Mutations in a minibinder against a TerB family protein

The binder covers a mostly helical surface of a TerB family tellurite resistance protein from an Anaerolineales bacterium, where hydrophobic side chains lie among charged and polar ones. The 92-residue binder meets this surface with its third and fourth helices. All structures and effects on binding come from computational prediction, not measurement.

Target sequence, possibly one domain of the protein: MKNPTVVRVTTLSVLTSLVDGQATADELDIMSREISSVFGVAEEEVRGFAQKLTDVYQKKNIAANPVALVKQGQSALGALSGRDRTKTMEIARKVANSGGLEVSEATFLDNLAQYVSRYRR

Starting binder: SSKVSKESMEEMKEQLEENGVPEKAANKFLKKADKKMSHFSKKKQKELFEVLISEFIVLAAVEDDIEEAGELIDELMDLIIEFLEEVEEEEN

In silico complex, binder last:
Amino acid sequence: MKNPTVVRVTTLSVLTSLVDGQATADELDIMSREISSVFGVAEEEVRGFAQKLTDVYQKKNIAANPVALVKQGQSALGALSGRDRTKTMEIARKVANSGGLEVSEATFLDNLAQYVSRYRR
Amino acid sequence: SSKVSKESMEEMKEQLEENGVPEKAANKFLKKADKKMSHFSKKKQKELFEVLISEFIVLAAVEDDIEEAGELIDELMDLIIEFLEEVEEEEN
């Protein structure tokens, strides 16, 4: 398994959860379980890494800069294979749908979906 | 440890500078990253550099104090390296 792939996948889910300013416990649960199931990494390892990523991004107020979030998400997706990009977007949508999809999350995911469509071509 | 060529290091430095990371901070980051990742394969080092450079550019754009951005990318680097080492152990 490509270990840098799981770093990128987890980063995208964390960015998605932070788009409206704060990752919830439910979002961390969903991303940890889904990434573990799809990519075969222990759920507790994913959860620990996702929490630490969240802490770093929140210290720097990255959620307050939507352009930075989109650029970071595009960078993570651009480095993935087409199959991994598809799986990553599916996981990010599940994270965003926990507790109801916010407009900012929908806008963020729509931007990333358009970006992915360009690279698939 | 120096599996990354001087040309590649210069290209990454230019990428960081073009995206708002001052030369001194870019040099410090690249030197530290090269040293900390020296035990990884050349392919894995390349993939990790790409991740960490994009992270640093974002941090530099958000953080007014480049020294704070530099400290946070160091923290991210250690966290990512630790995670990858732990994942490899469990796959065995």

Each variant carries two binder mutations and is compared with the template, the best design up to that point.

Variant 1. Glutamate 50 to serine alters a helix 3 residue that grazes target Arg8. Phenylalanine 83 to methionine replaces a helix 4 ring nestled among target Val6, Val7, Val41, Glu45 and Phe49. If both are introduced, binding is predicted to weaken greatly. No reliable complex emerges, possibly because flexible methionine fills the ring's site poorly.

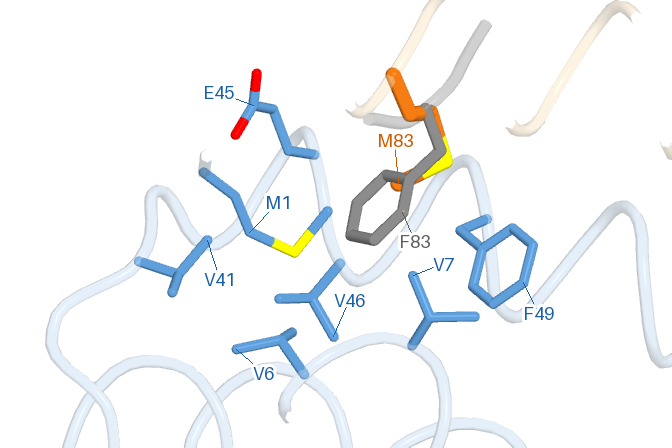
Phenylalanine 83 to methionine near target Val6, Val7, Val41 and Phe49, with the old side chain gray, the new orange and target residues blue. Only one of the repeated predictions is pictured each time, with dashes for its possible hydrogen bonds; a bond that most other predictions lack is treated as absent in the text.

Variant 2. Leucine 79 to glutamate and glutamate 88 to threonine change helix 4 residues that, respectively, rest on target Lys52 and hydrogen-bond to target Asn3. The target is expected to find this binder a looser partner. Its placement is uncertain, but a charge beside target Phe49 may be costly.

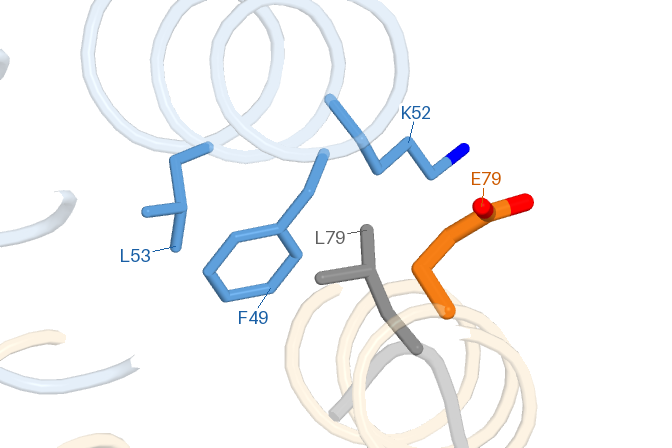
Leucine 79 to glutamate, with target Phe49, Lys52 and Leu53.

Variant 3. Consider leucine 79 to isoleucine, again at target Lys52, with glutamate 90 to glutamine, where the acid lies against target Glu45. Predicted affinity is raised. Ile79 reaches target Phe49 and Val56 as well as Lys52, and Gln90 hydrogen-bonds to Glu45. Broader hydrophobic contact and relief of charge repulsion may both contribute. This variant becomes the template.

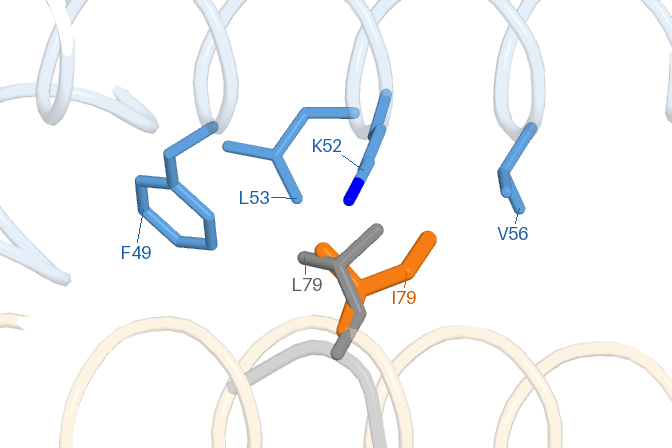
Leucine 79 to isoleucine, with target Phe49, Lys52 and Val56.

Variant 4. Glutamate 47 to isoleucine changes a helix 3 contact with target Met1 and Pro4, and glutamate 82 to tryptophan replaces a helix 4 partner of target Lys52. The pair strongly hinders predicted binding. Ile47 keeps only Pro4, while Trp82 lies on target Gly48, Phe49 and Lys52. The added packing may not repay the lost Lys52 salt bridge.

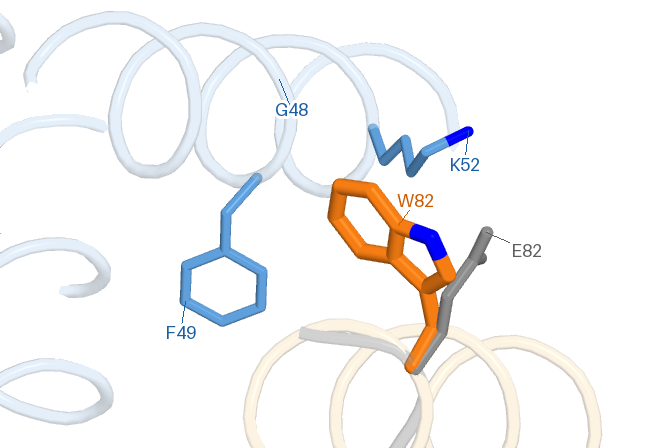
Glutamate 82 to tryptophan, with target Gly48, Phe49 and Lys52.

Variant 5. Leucine 72 to methionine alters a helix 4 residue touching target Val56, Lys60 and Ile62, and valine 87 to aspartate one that brushes target Asn3 and Val41. With both, modelled binding stays about the same, and the template stands. Met72 keeps the leucine's contacts and adds target Tyr57, so it probably serves the same role. Asp87 makes no lasting contact.

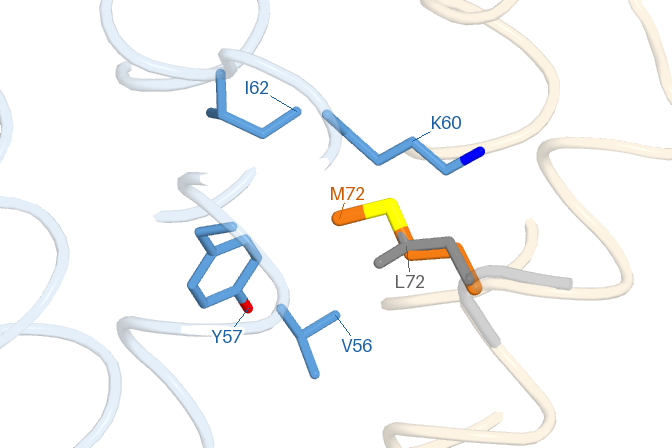
Leucine 72 to methionine, with target Val56, Tyr57, Lys60 and Ile62.

Variant 6. Glutamate 55 to tyrosine replaces a helix 3 hydrogen-bond partner of target Tyr57, and isoleucine 79 to methionine alters the contact with target Phe49, Lys52 and Val56. The target is predicted to find this a much looser partner. Tyr55 hydrogen-bonds to target Thr11 and touches Gln72, while Met79 loses Phe49. Binder Glu71 also loses its salt bridge to target Lys60, suggesting a wider disturbance.

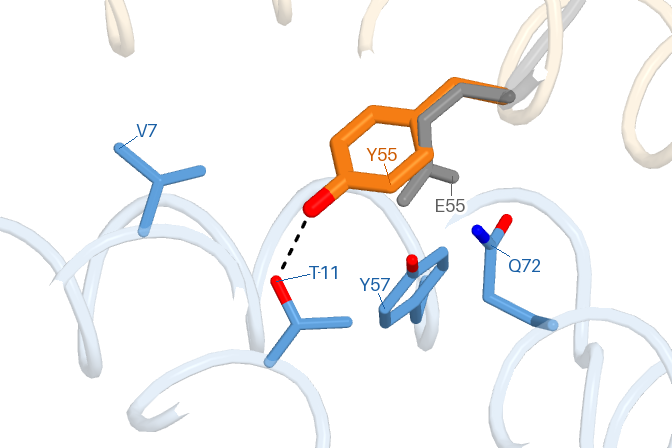
Glutamate 55 to tyrosine, with target Thr11, Tyr57 and Gln72.

Variant 7. Consider leucine 59 to serine, in helix 3 just within reach of target Ile62 and Gln72, with glutamate 91 to glycine, which removes a hydrogen bond to target Asn3. Computed affinity is essentially unchanged, and the template stays. Ser59 hydrogen-bonds to Gln72 and Gly91 has no stable partner. The changes may offset each other, or both may be minor.

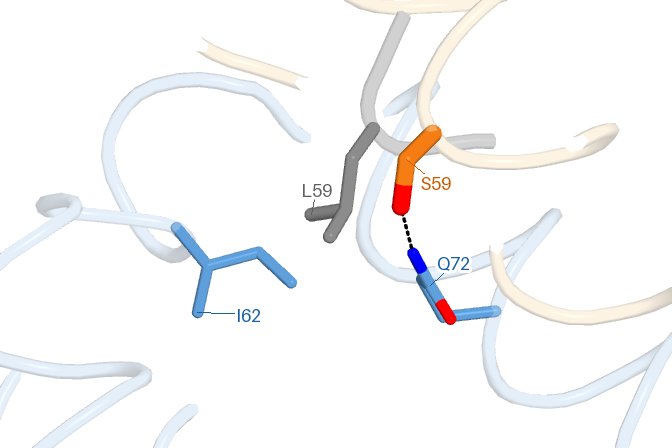
Leucine 59 to serine, with target Ile62 and Gln72.

Variant 8. Valine 51 to isoleucine enlarges a helix 3 residue against target Arg8, and glutamate 86 to lysine reverses a helix 4 charge near target Glu45. Together they help predicted binding. Ile51 adds contact with target Val7, and Lys86 lies against Glu45. Fuller packing and better-matched charge are both plausible causes. This variant becomes the template.

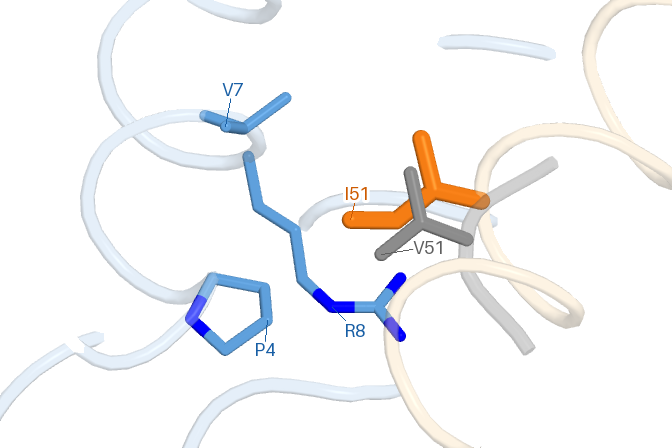
Valine 51 to isoleucine, with target Pro4, Val7 and Arg8.

Variant 9. Lysine 44 to glutamine changes a helix 3 residue skimming target Lys2, Asn3 and Pro4, and phenylalanine 83 to isoleucine removes the ring from among the target's valines. If both are introduced, binding is expected to weaken. Gln44 touches target Met1. Ile83 retains target Glu45 and Phe49 but loses Val6, Val7 and Val41, probably leaving the site underfilled.

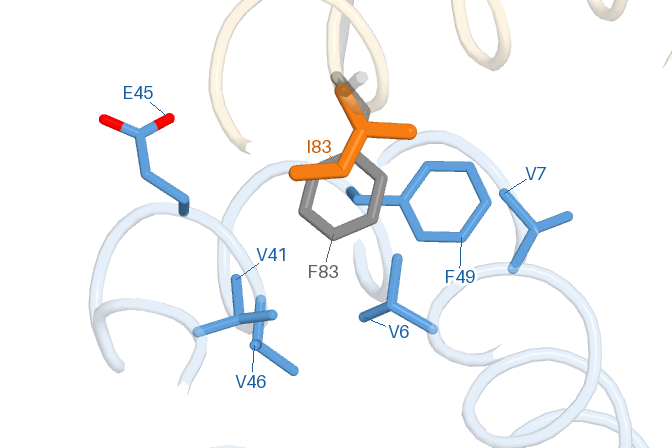
Phenylalanine 83 to isoleucine, with target Val6, Val7, Val41 and Phe49.

Variant 10. Leucine 48 to phenylalanine and serine 54 to leucine change helix 3 residues that, respectively, lean on target Pro4 and hydrogen-bond to target Ser75. The modelled binder is a far looser partner. Phe48 still touches only Pro4, and Leu54 scarcely reaches Ser75. Giving up a polar bond for unused hydrophobic bulk may be responsible.

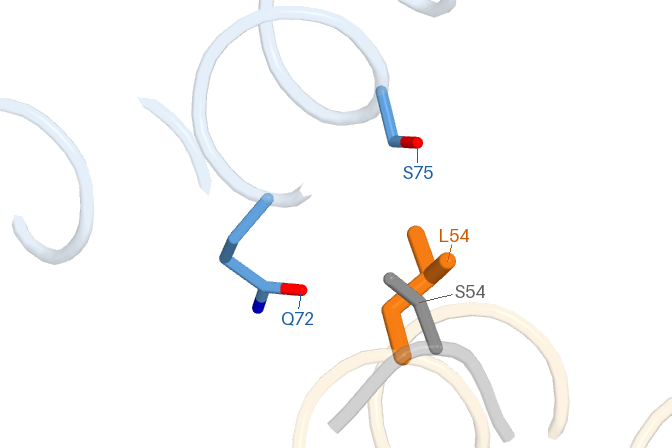
Serine 54 to leucine, with target Gln72 and Ser75.

Variant 11. Consider glutamate 50 to aspartate and glutamate 91 to aspartate, shortening one acid that forms a salt bridge with target Arg8 and another that touches target Lys2. Predicted affinity is neither clearly raised nor lowered, so the template remains. Asp50 only grazes Arg8, and Asp91 target Asn3, suggesting that the original contacts matter little.

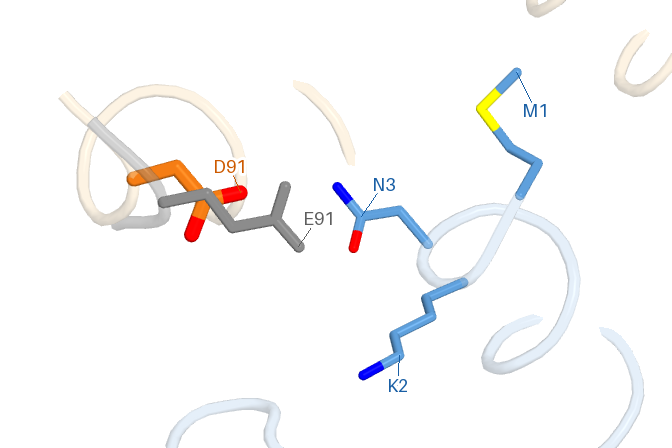
Glutamate 91 to aspartate, with target Met1, Lys2 and Asn3.

Variant 12. Glutamate 47 to tryptophan alters a contact with target Pro4, and glutamate 63 to tryptophan a loop residue against target Lys60. The pair is roughly neutral for computed binding and is not retained. Trp47 covers target Asn3 and Pro4, and Trp63 target Ile62 and Ala68. These gains may be offset as binder Glu55 trades its hydrogen bonds to target Tyr57 and Gln72 for one involving backbone.

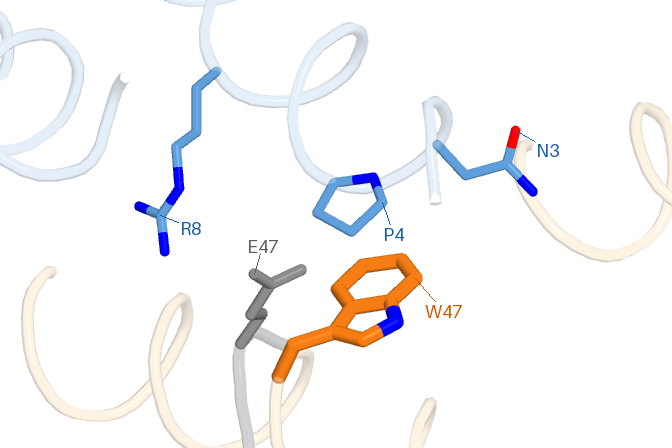
Glutamate 47 to tryptophan, with target Asn3, Pro4 and Arg8.

Variant 13. Glutamate 75 to tyrosine replaces a helix 4 acid that touches target Val56 and pairs with target Lys59. Phenylalanine 83 to methionine again alters the residue among the target's valines. With both, predicted binding weakens sharply, and no dependable complex is obtained. The parallel with variant 1 casts suspicion on Met83, although losing the salt bridge could also matter.

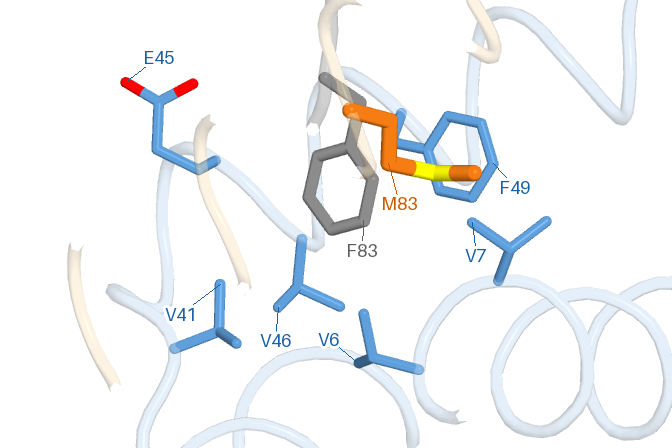
Phenylalanine 83 to methionine, with the variant overlaid on the template's pose near target Val6, Val7, Val41 and Phe49.

Variant 14. Leucine 48 to tyrosine and serine 54 to glutamate revisit the contacts with target Pro4 and Ser75. The target is expected to find this binder a tighter partner. Tyr48 lies on target Asn3 and Pro4 and hydrogen-bonds to Asn3, while Glu54 forms a salt bridge with target Arg8. These polar bonds, unavailable to the side chains of variant 10, probably explain the difference. This variant becomes the template.

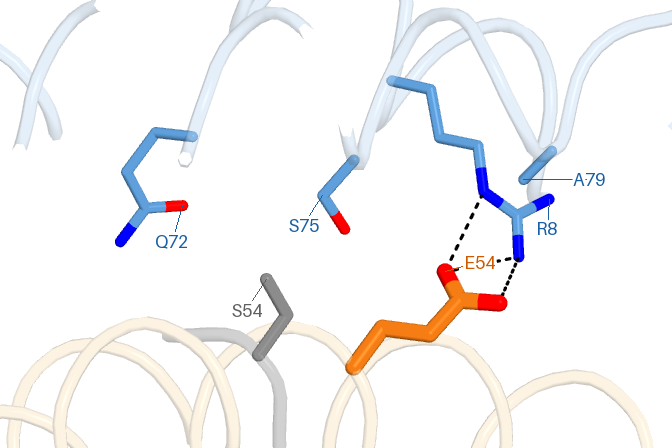
Serine 54 to glutamate, with target Arg8, Gln72 and Ser75.

Variant 15. Consider valine 58 to alanine, trimming a helix 3 residue against target Lys71 and Gln72, with glutamate 91 to aspartate, shortening a hydrogen-bond partner of target Asn3. Modelled affinity is lowered. Ala58 loses Lys71, and Asp91 hardly reaches Asn3. Because earlier templates tolerated changes at position 91, the lost packing is the likelier cause.

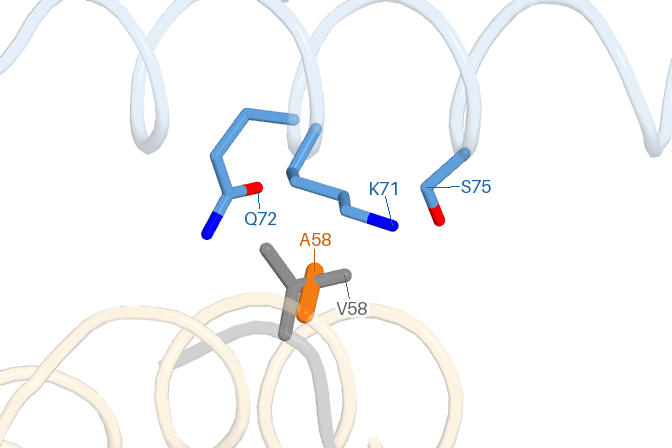
Valine 58 to alanine, with target Lys71, Gln72 and Ser75.

Variant 16. Leucine 72 to phenylalanine enlarges a residue against target Lys60 and Ile62, and isoleucine 80 to valine shortens a helix 4 residue against target Val7 and Phe49. The pair greatly hinders predicted binding. Phe72 meets target Val56, Lys59 and Lys60, and Val80 loses Val7. Binder Val62 also leaves target Ala68 and Lys71, suggesting that the altered sizes shift how the helices sit.

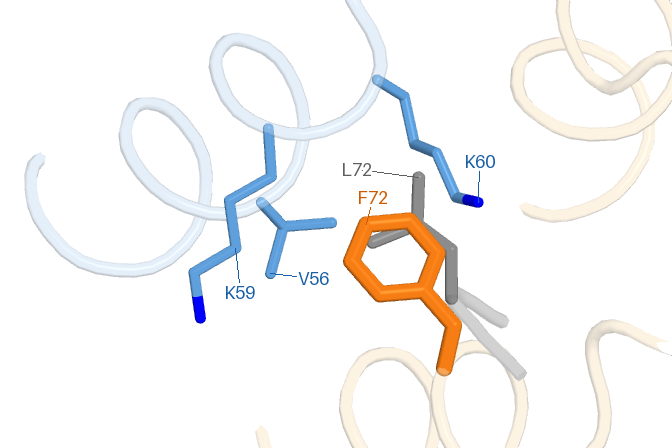
Leucine 72 to phenylalanine, with the old binder overlaid on the new pose near target Val56, Lys59 and Lys60.

Variant 17. Tyrosine 48 to lysine removes the ring at target Asn3 and Pro4, and leucine 59 to aspartate alters a marginal contact with target Gln72. If both are introduced, binding is predicted to weaken greatly. The binder cannot be placed reliably, so the cause is unclear, though losing the tyrosine's packing and hydrogen bond is one candidate.

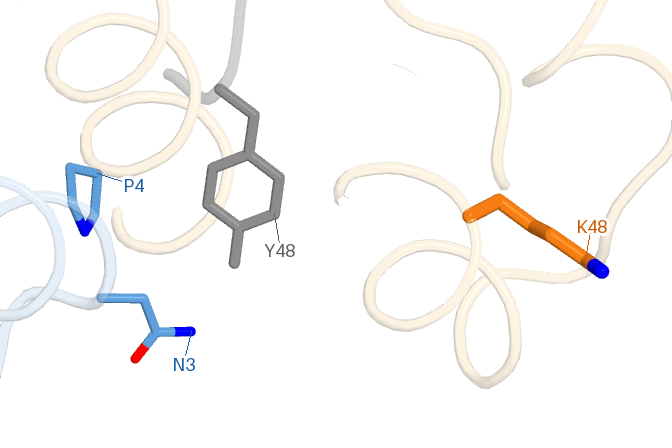
Tyrosine 48 to lysine, with the variant overlaid on the template's pose near target Asn3 and Pro4.

The best design is variant 14, which combines Tyr48, Ile51, Glu54, Ile79, Lys86 and Gln90. It is predicted to bind far better than the starting binder, with a confidently modelled interface.

Final binder: SSKVSKESMEEMKEQLEENGVPEKAANKFLKKADKKMSHFSKKKQKEYFEILIEEFIVLAAVEDDIEEAGELIDELMDIIIEFLEKVEEQEN

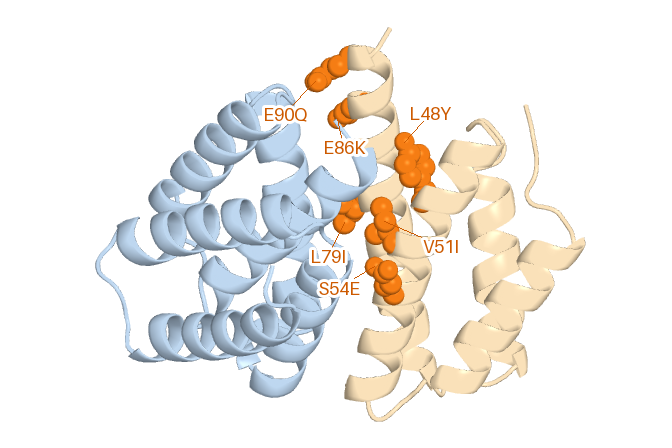
The final complex, with the target pale blue, the binder pale orange and side chains that differ from the start as orange spheres.

With the caution that no mutation was tested alone, the predictions favor a well-filled hydrophobic center. Binder position 83 suits phenylalanine among target Val6, Val7, Val41 and Phe49, supported by isoleucines at 51, 79 and 80. Toward the other end, valine at binder position 58 and leucine or methionine at 72 suit target Lys71 and Ile62, respectively.

Around this center, the predictions favor matched polar groups: binder Tyr48 at target Asn3, binder Glu54, Glu75 and Glu82 at target Arg8, Lys59 and Lys52, and binder Lys86 and Gln90 in place of acids near target Glu45. They disfavor variants that shrink binder positions 58, 80 or 83, put glutamate or methionine at 79, or replace the polar side chains at 54, 55, 75 or 82 with bulky hydrophobic or aromatic ones.